Mutating a nanobody against an Oceanospirillaceae nucleotidyl transferase domain

The target was a polymerase nucleotidyl transferase domain-containing protein from Oceanospirillaceae.

Target sequence: MTEDRLMLTLIEHNRSRIIDACQQFQVQRLSLFGSAATDQFNEQASDIDLLVEFNAQLKPTEYSACYFGLLSHLEVLLDRDIDLLTRSSLKNPYLKASIESTQQVLFDAA

Starting nanobody, numbered sequentially along the chain: QVQLQESGGGLVQPGGSLRLSCAASGTDVSRYAMGWYRQAPGKERELVASITRRGTTIYAESVEGRFTISRDNVKNTLYLQMNSLKPEDTAMYYCRDFPTMSWGQGTQVTVSS

All structures and binding effects described here came from computation, not from measurement.

For R96G, the model expected binding to fall sharply relative to the starting nanobody, which served as the first template. R96, in the binder's CDR3, had only grazed target A65, yet with glycine there the complex could not be modelled with confidence. So slight a contact did not explain so large a loss.

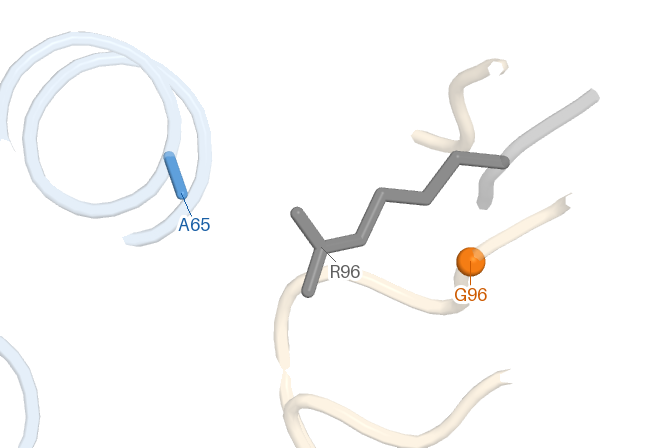
R96G is shown beside target A65, with the old side chain in gray, the new one in orange and target residues in blue. These views use one predicted model apiece and draw its polar contacts as dashes; a bond that most other predictions lack is treated as absent in the text.

Introducing S50G into the binder left its predicted affinity about the same. S50, in CDR2, had rested against target F68, whereas glycine made no consistent contact. That small packing surface seemed dispensable in this template, but removing it offered no advantage, and serine stayed.

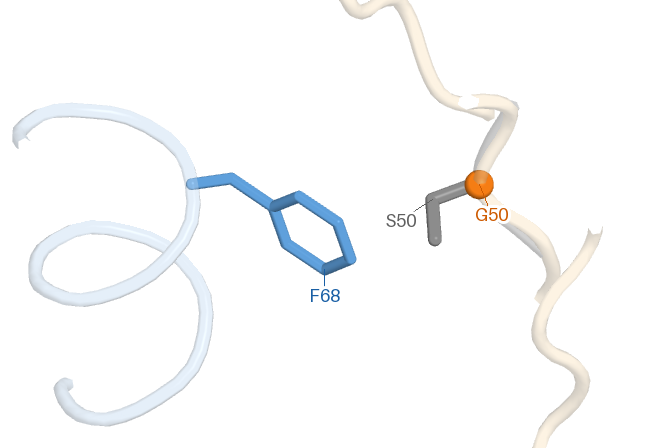
S50G is shown with target F68.

Next came R54W, which badly hurt predicted binding. R54, in CDR2, had formed salt bridges with target D47, D81 and D83, and the tryptophan mutant had no reliable binding pose. A cluster of aspartates suits a long, positively charged side chain, and a neutral ring probably could not replace that attraction.

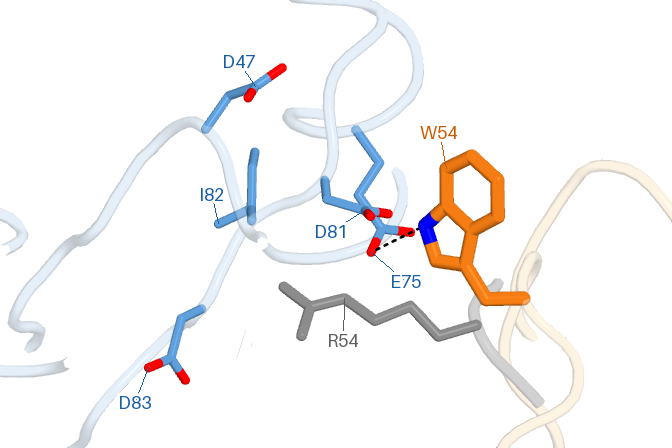
R54W is shown with target D47, E75, D81, I82 and D83.

The R96S mutant was predicted to bind far less avidly than the template. Like glycine, serine left the position of the nanobody uncertain. Since the arginine scarcely reached target A65, it may have mattered indirectly, perhaps by supporting the shape of CDR3.

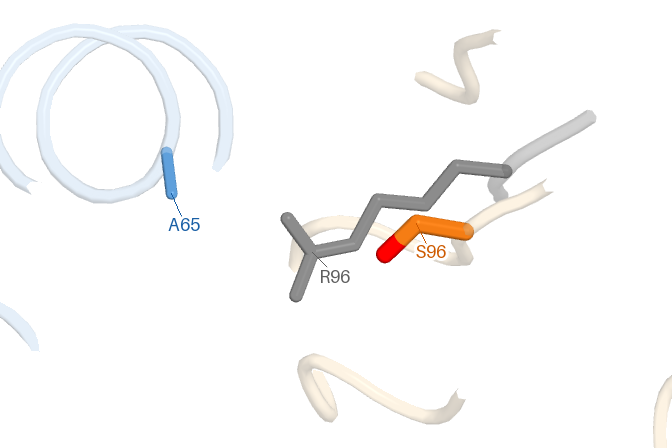
R96S is shown with target A65.

For F98L, the model expected a steep drop in binding. F98, in CDR3, had packed against F68 on a target helix, and no dependable complex emerged with leucine. Leucine is also hydrophobic, so the result suggested that the size or flat face of the ring was important.

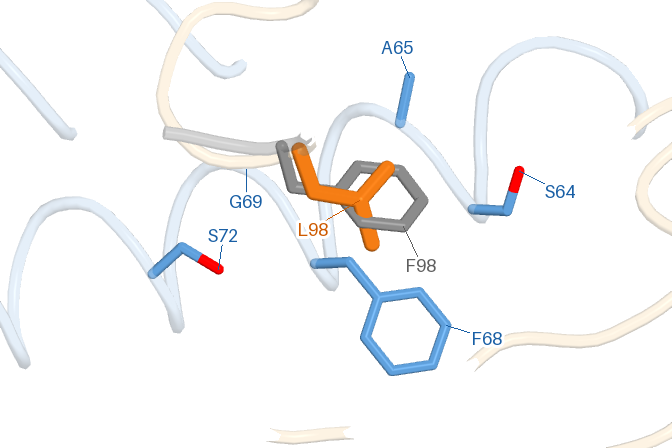
The F98L mutant is laid onto the template's pose, with target S64, A65, F68, G69 and S72.

Introducing A33Y greatly lowered the predicted affinity. A33, in CDR1, had just brushed target S72, and the tyrosine mutant could not be placed with confidence. A light contact need not mean much spare room, and the ring may have been too large to fit against the helix.

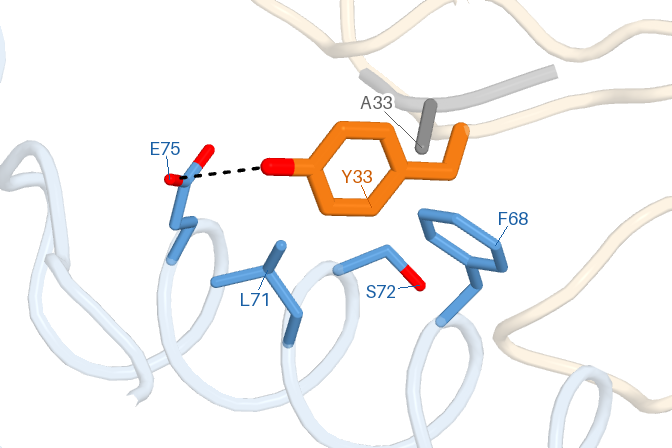
A33Y is shown with target F68, L71, S72 and E75.

The next mutation, Y32N, greatly helped predicted binding. Y32, in CDR1, had packed against target V76, while asparagine only skimmed S72 and V76. The new contacts appeared elsewhere: binder R53 packed against target R80, and binder P99 against V76. Removing the bulky ring may have let the neighboring loops settle closer to the target. This mutant became the template.

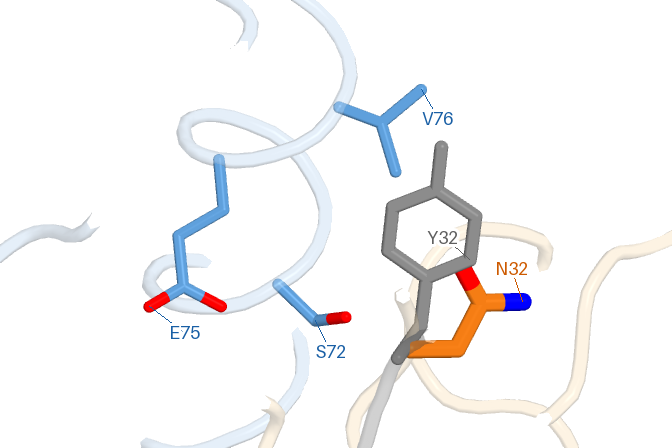
Y32N is shown with target S72, E75 and V76.

The R53K mutant was expected to bind much less avidly than the new template. R53, in CDR2, had made salt bridges with target D79 and D81, packed against E75 and R80, and hydrogen-bonded to the E75 backbone. Lysine kept the charge but gave no trustworthy pose. Arginine's broad guanidinium group can donate hydrogen bonds in several directions, which this site apparently needed.

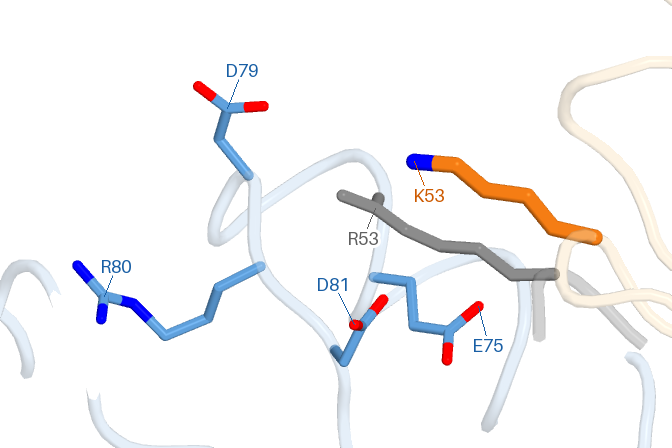
R53K is shown with target E75, D79, R80 and D81.

For R53W, the model expected binding to fall heavily, again without a convincing complex. Tryptophan offered a large surface for packing but no charge to pair with target D79 and D81. Together with the lysine result, this implied that neither bulk nor charge alone could stand in for arginine.

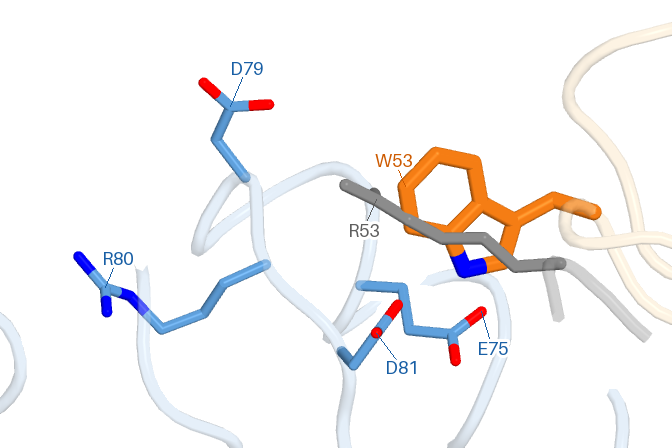
R53W is shown with target E75, D79, R80 and D81.

Introducing F98R cut the predicted affinity severely. In this template, binder F98 lay against target F68 and G69, and the arginine mutant had no well-defined pose. Burying a charge on such a nonpolar surface is costly, and arginine, like leucine, lacked the aromatic ring that seemed to suit it.

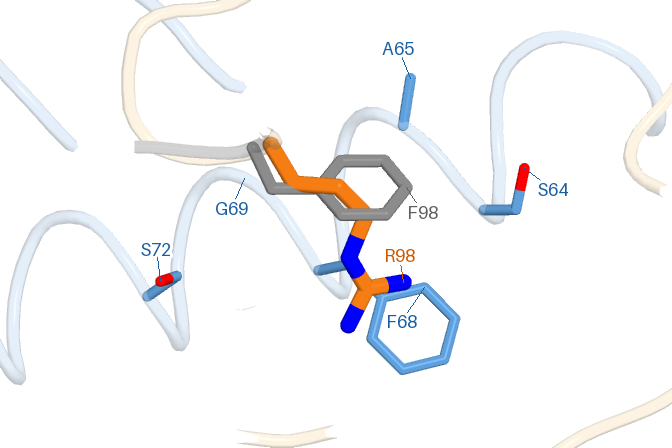
The F98R mutant is laid onto the template's pose, with target S64, A65, F68, G69 and S72.

S50G then came up again, now alongside N32, and it hurt predicted binding considerably. Binder S50 had still been touching target F68, but this time glycine left no credible pose. The contacts did not reveal why the two templates responded differently. A mutation tolerated in one sequence therefore needs retesting once a nearby loop has changed.

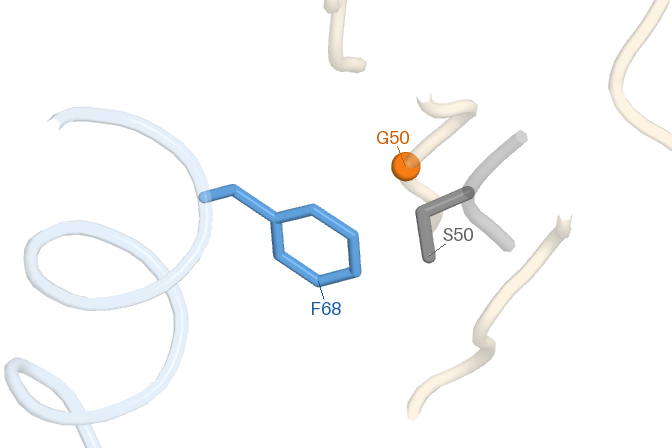
S50G in the N32 template is shown with target F68.

The P99Y mutant was predicted to bind more avidly than the template. P99, in CDR3, had packed against target S72 and V76 and made a backbone hydrogen bond to H73. Tyrosine kept all of this and also packed against H73, its ring covering more of the helix. Elsewhere, binder A33 gained contact with target F68, binder T52 with L71, and binder F98 with A65, suggesting a snugger fit overall. Y99 joined N32 in the template.

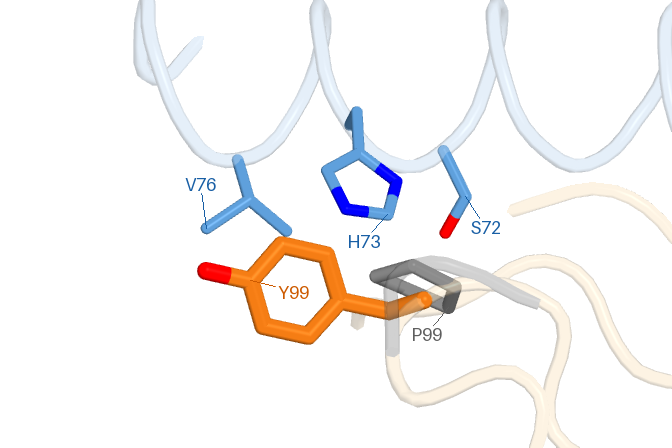
P99Y is shown with target S72, H73 and V76.

For R96D, the model expected binding to plummet. The faint contact between binder R96 and target A65 gave way to a complex too uncertain to interpret. Reversing the charge could have been unfavorable near an acidic target surface, but neutral glycine and serine had also fared poorly, so losing arginine itself was the simpler explanation.

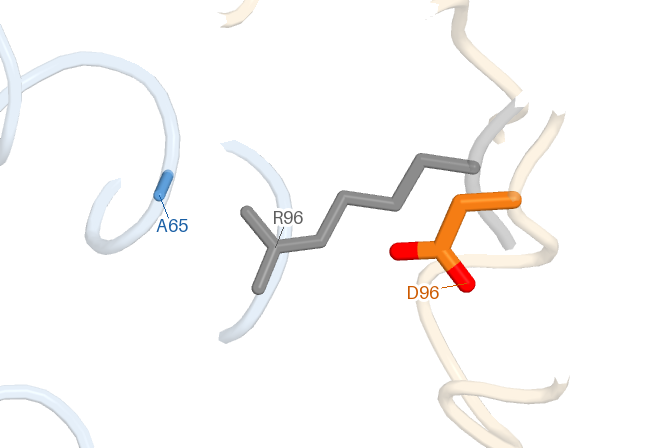
R96D is shown with target A65.

Introducing A33V raised the predicted affinity. By now, binder A33 packed against target F68 and made a backbone hydrogen bond to S72. Valine preserved both and added packing against L71 and S72, apparently filling a shallow space that could not take tyrosine. Binder R53 also gained a hydrogen bond to the target R80 backbone, although binder L47 lost contact with target S64, and binder T52 with L71. V33 was carried into the template.

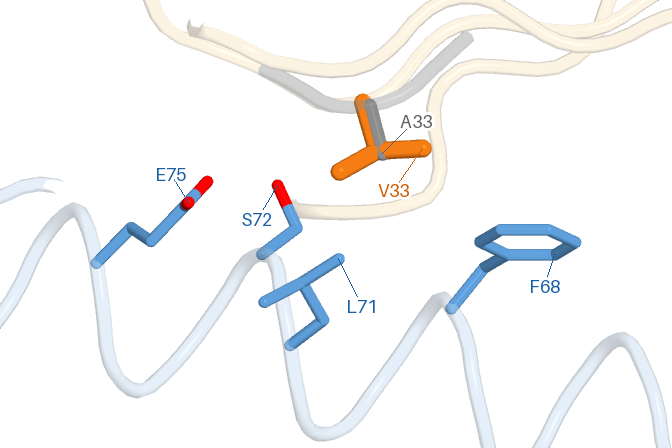
A33V is shown with target F68, L71, S72 and E75.

The following mutation, M101L, made little difference to predicted binding. M101, in CDR3, had packed against target F25 and A65, whereas leucine touched only F25. Either hydrophobic side chain seemed adequate here, and the template kept methionine.

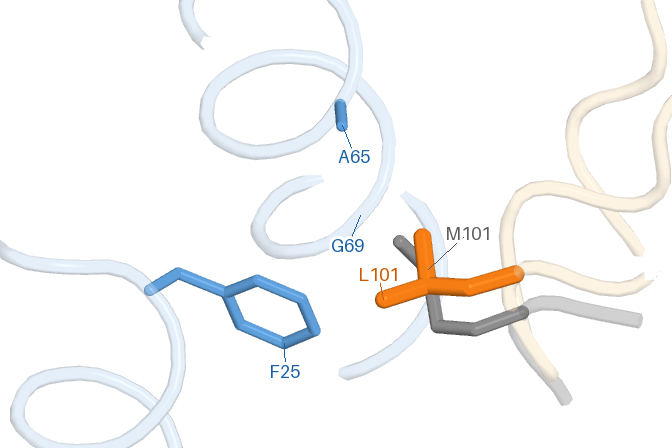
M101L is shown with target F25, A65 and G69.

The Y99F mutant was expected to bind about as well as the template. Phenylalanine reproduced tyrosine's packing against target S72, H73 and V76, along with the backbone hydrogen bond to H73. The earlier gain over proline therefore probably came from the ring and not the hydroxyl group. Tyrosine was retained.

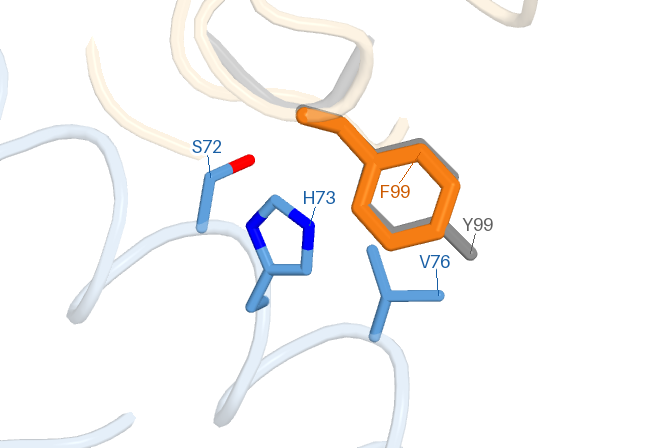
Y99F is shown with target S72, H73 and V76.

For V33L, the model expected binding to drop markedly. Leucine still packed against target F68, L71 and S72, but the backbone hydrogen bond to S72 disappeared. Binder R53 lost its packing and hydrogen bond with target R80, and binder Y99 no longer packed against S72. Meanwhile, framework residues E44 and L47 picked up contacts with target T61 and S64, respectively. The longer side chain seemed to tilt the nanobody and loosen its loop contacts, consistent with the size limit suggested by tyrosine. Valine stayed.

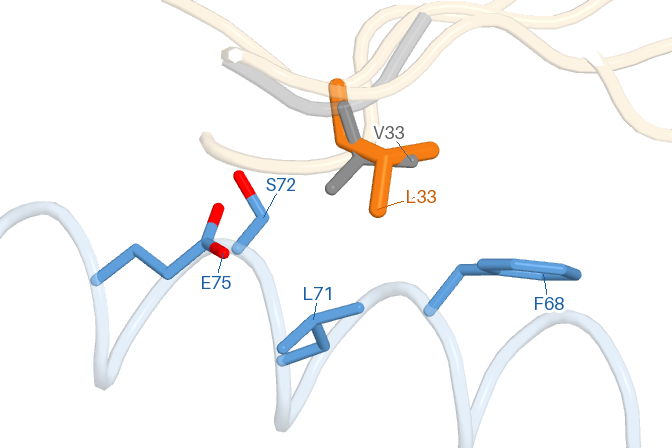
V33L is shown with target F68, L71, S72 and E75.

The best design overall was Y32N/A33V/P99Y, which had a confidently modelled interface and was predicted to bind far better than the starting nanobody.

Final sequence: QVQLQESGGGLVQPGGSLRLSCAASGTDVSRNVMGWYRQAPGKERELVASITRRGTTIYAESVEGRFTISRDNVKNTLYLQMNSLKPEDTAMYYCRDFYTMSWGQGTQVTVSS

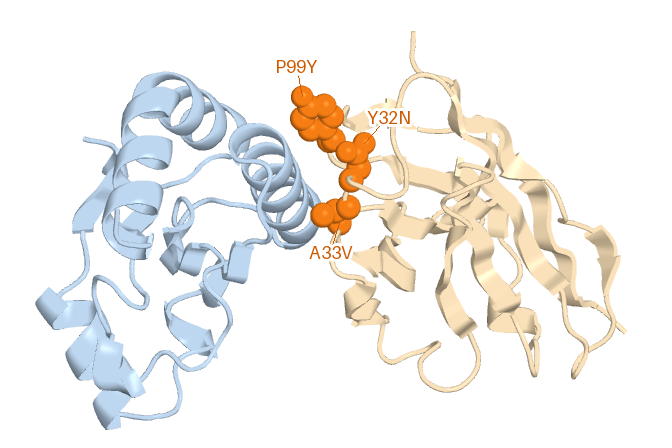
The whole final complex is shown with the target in pale blue, the binder in pale orange and the side chains at Y32N, A33V and P99Y as orange spheres.

Overall, the predictions favored a binder that met the target's acidic patch with arginines and its neighboring helix with closely fitted, mostly hydrophobic side chains. At the acidic patch, binder R53 paired with target D79 and D81, and binder R54 with D47 and D83. Binder R31 also paired with D79, though it was never mutated. Along the helix, the predictions favored phenylalanine at binder position 98 against target A65 and F68, valine at 33 against F68, L71 and S72, and tyrosine or phenylalanine at 99 against S72, H73 and V76. Methionine or leucine served at binder position 101, beside target F25, and asparagine was preferred to the bulkier tyrosine at 32.

The changes to avoid, by these predictions, were replacing binder R53, R54 or F98, enlarging position 33 beyond valine, and putting glycine at 50 once N32 was present. They also favored keeping R96, even though it made almost no contact with the target.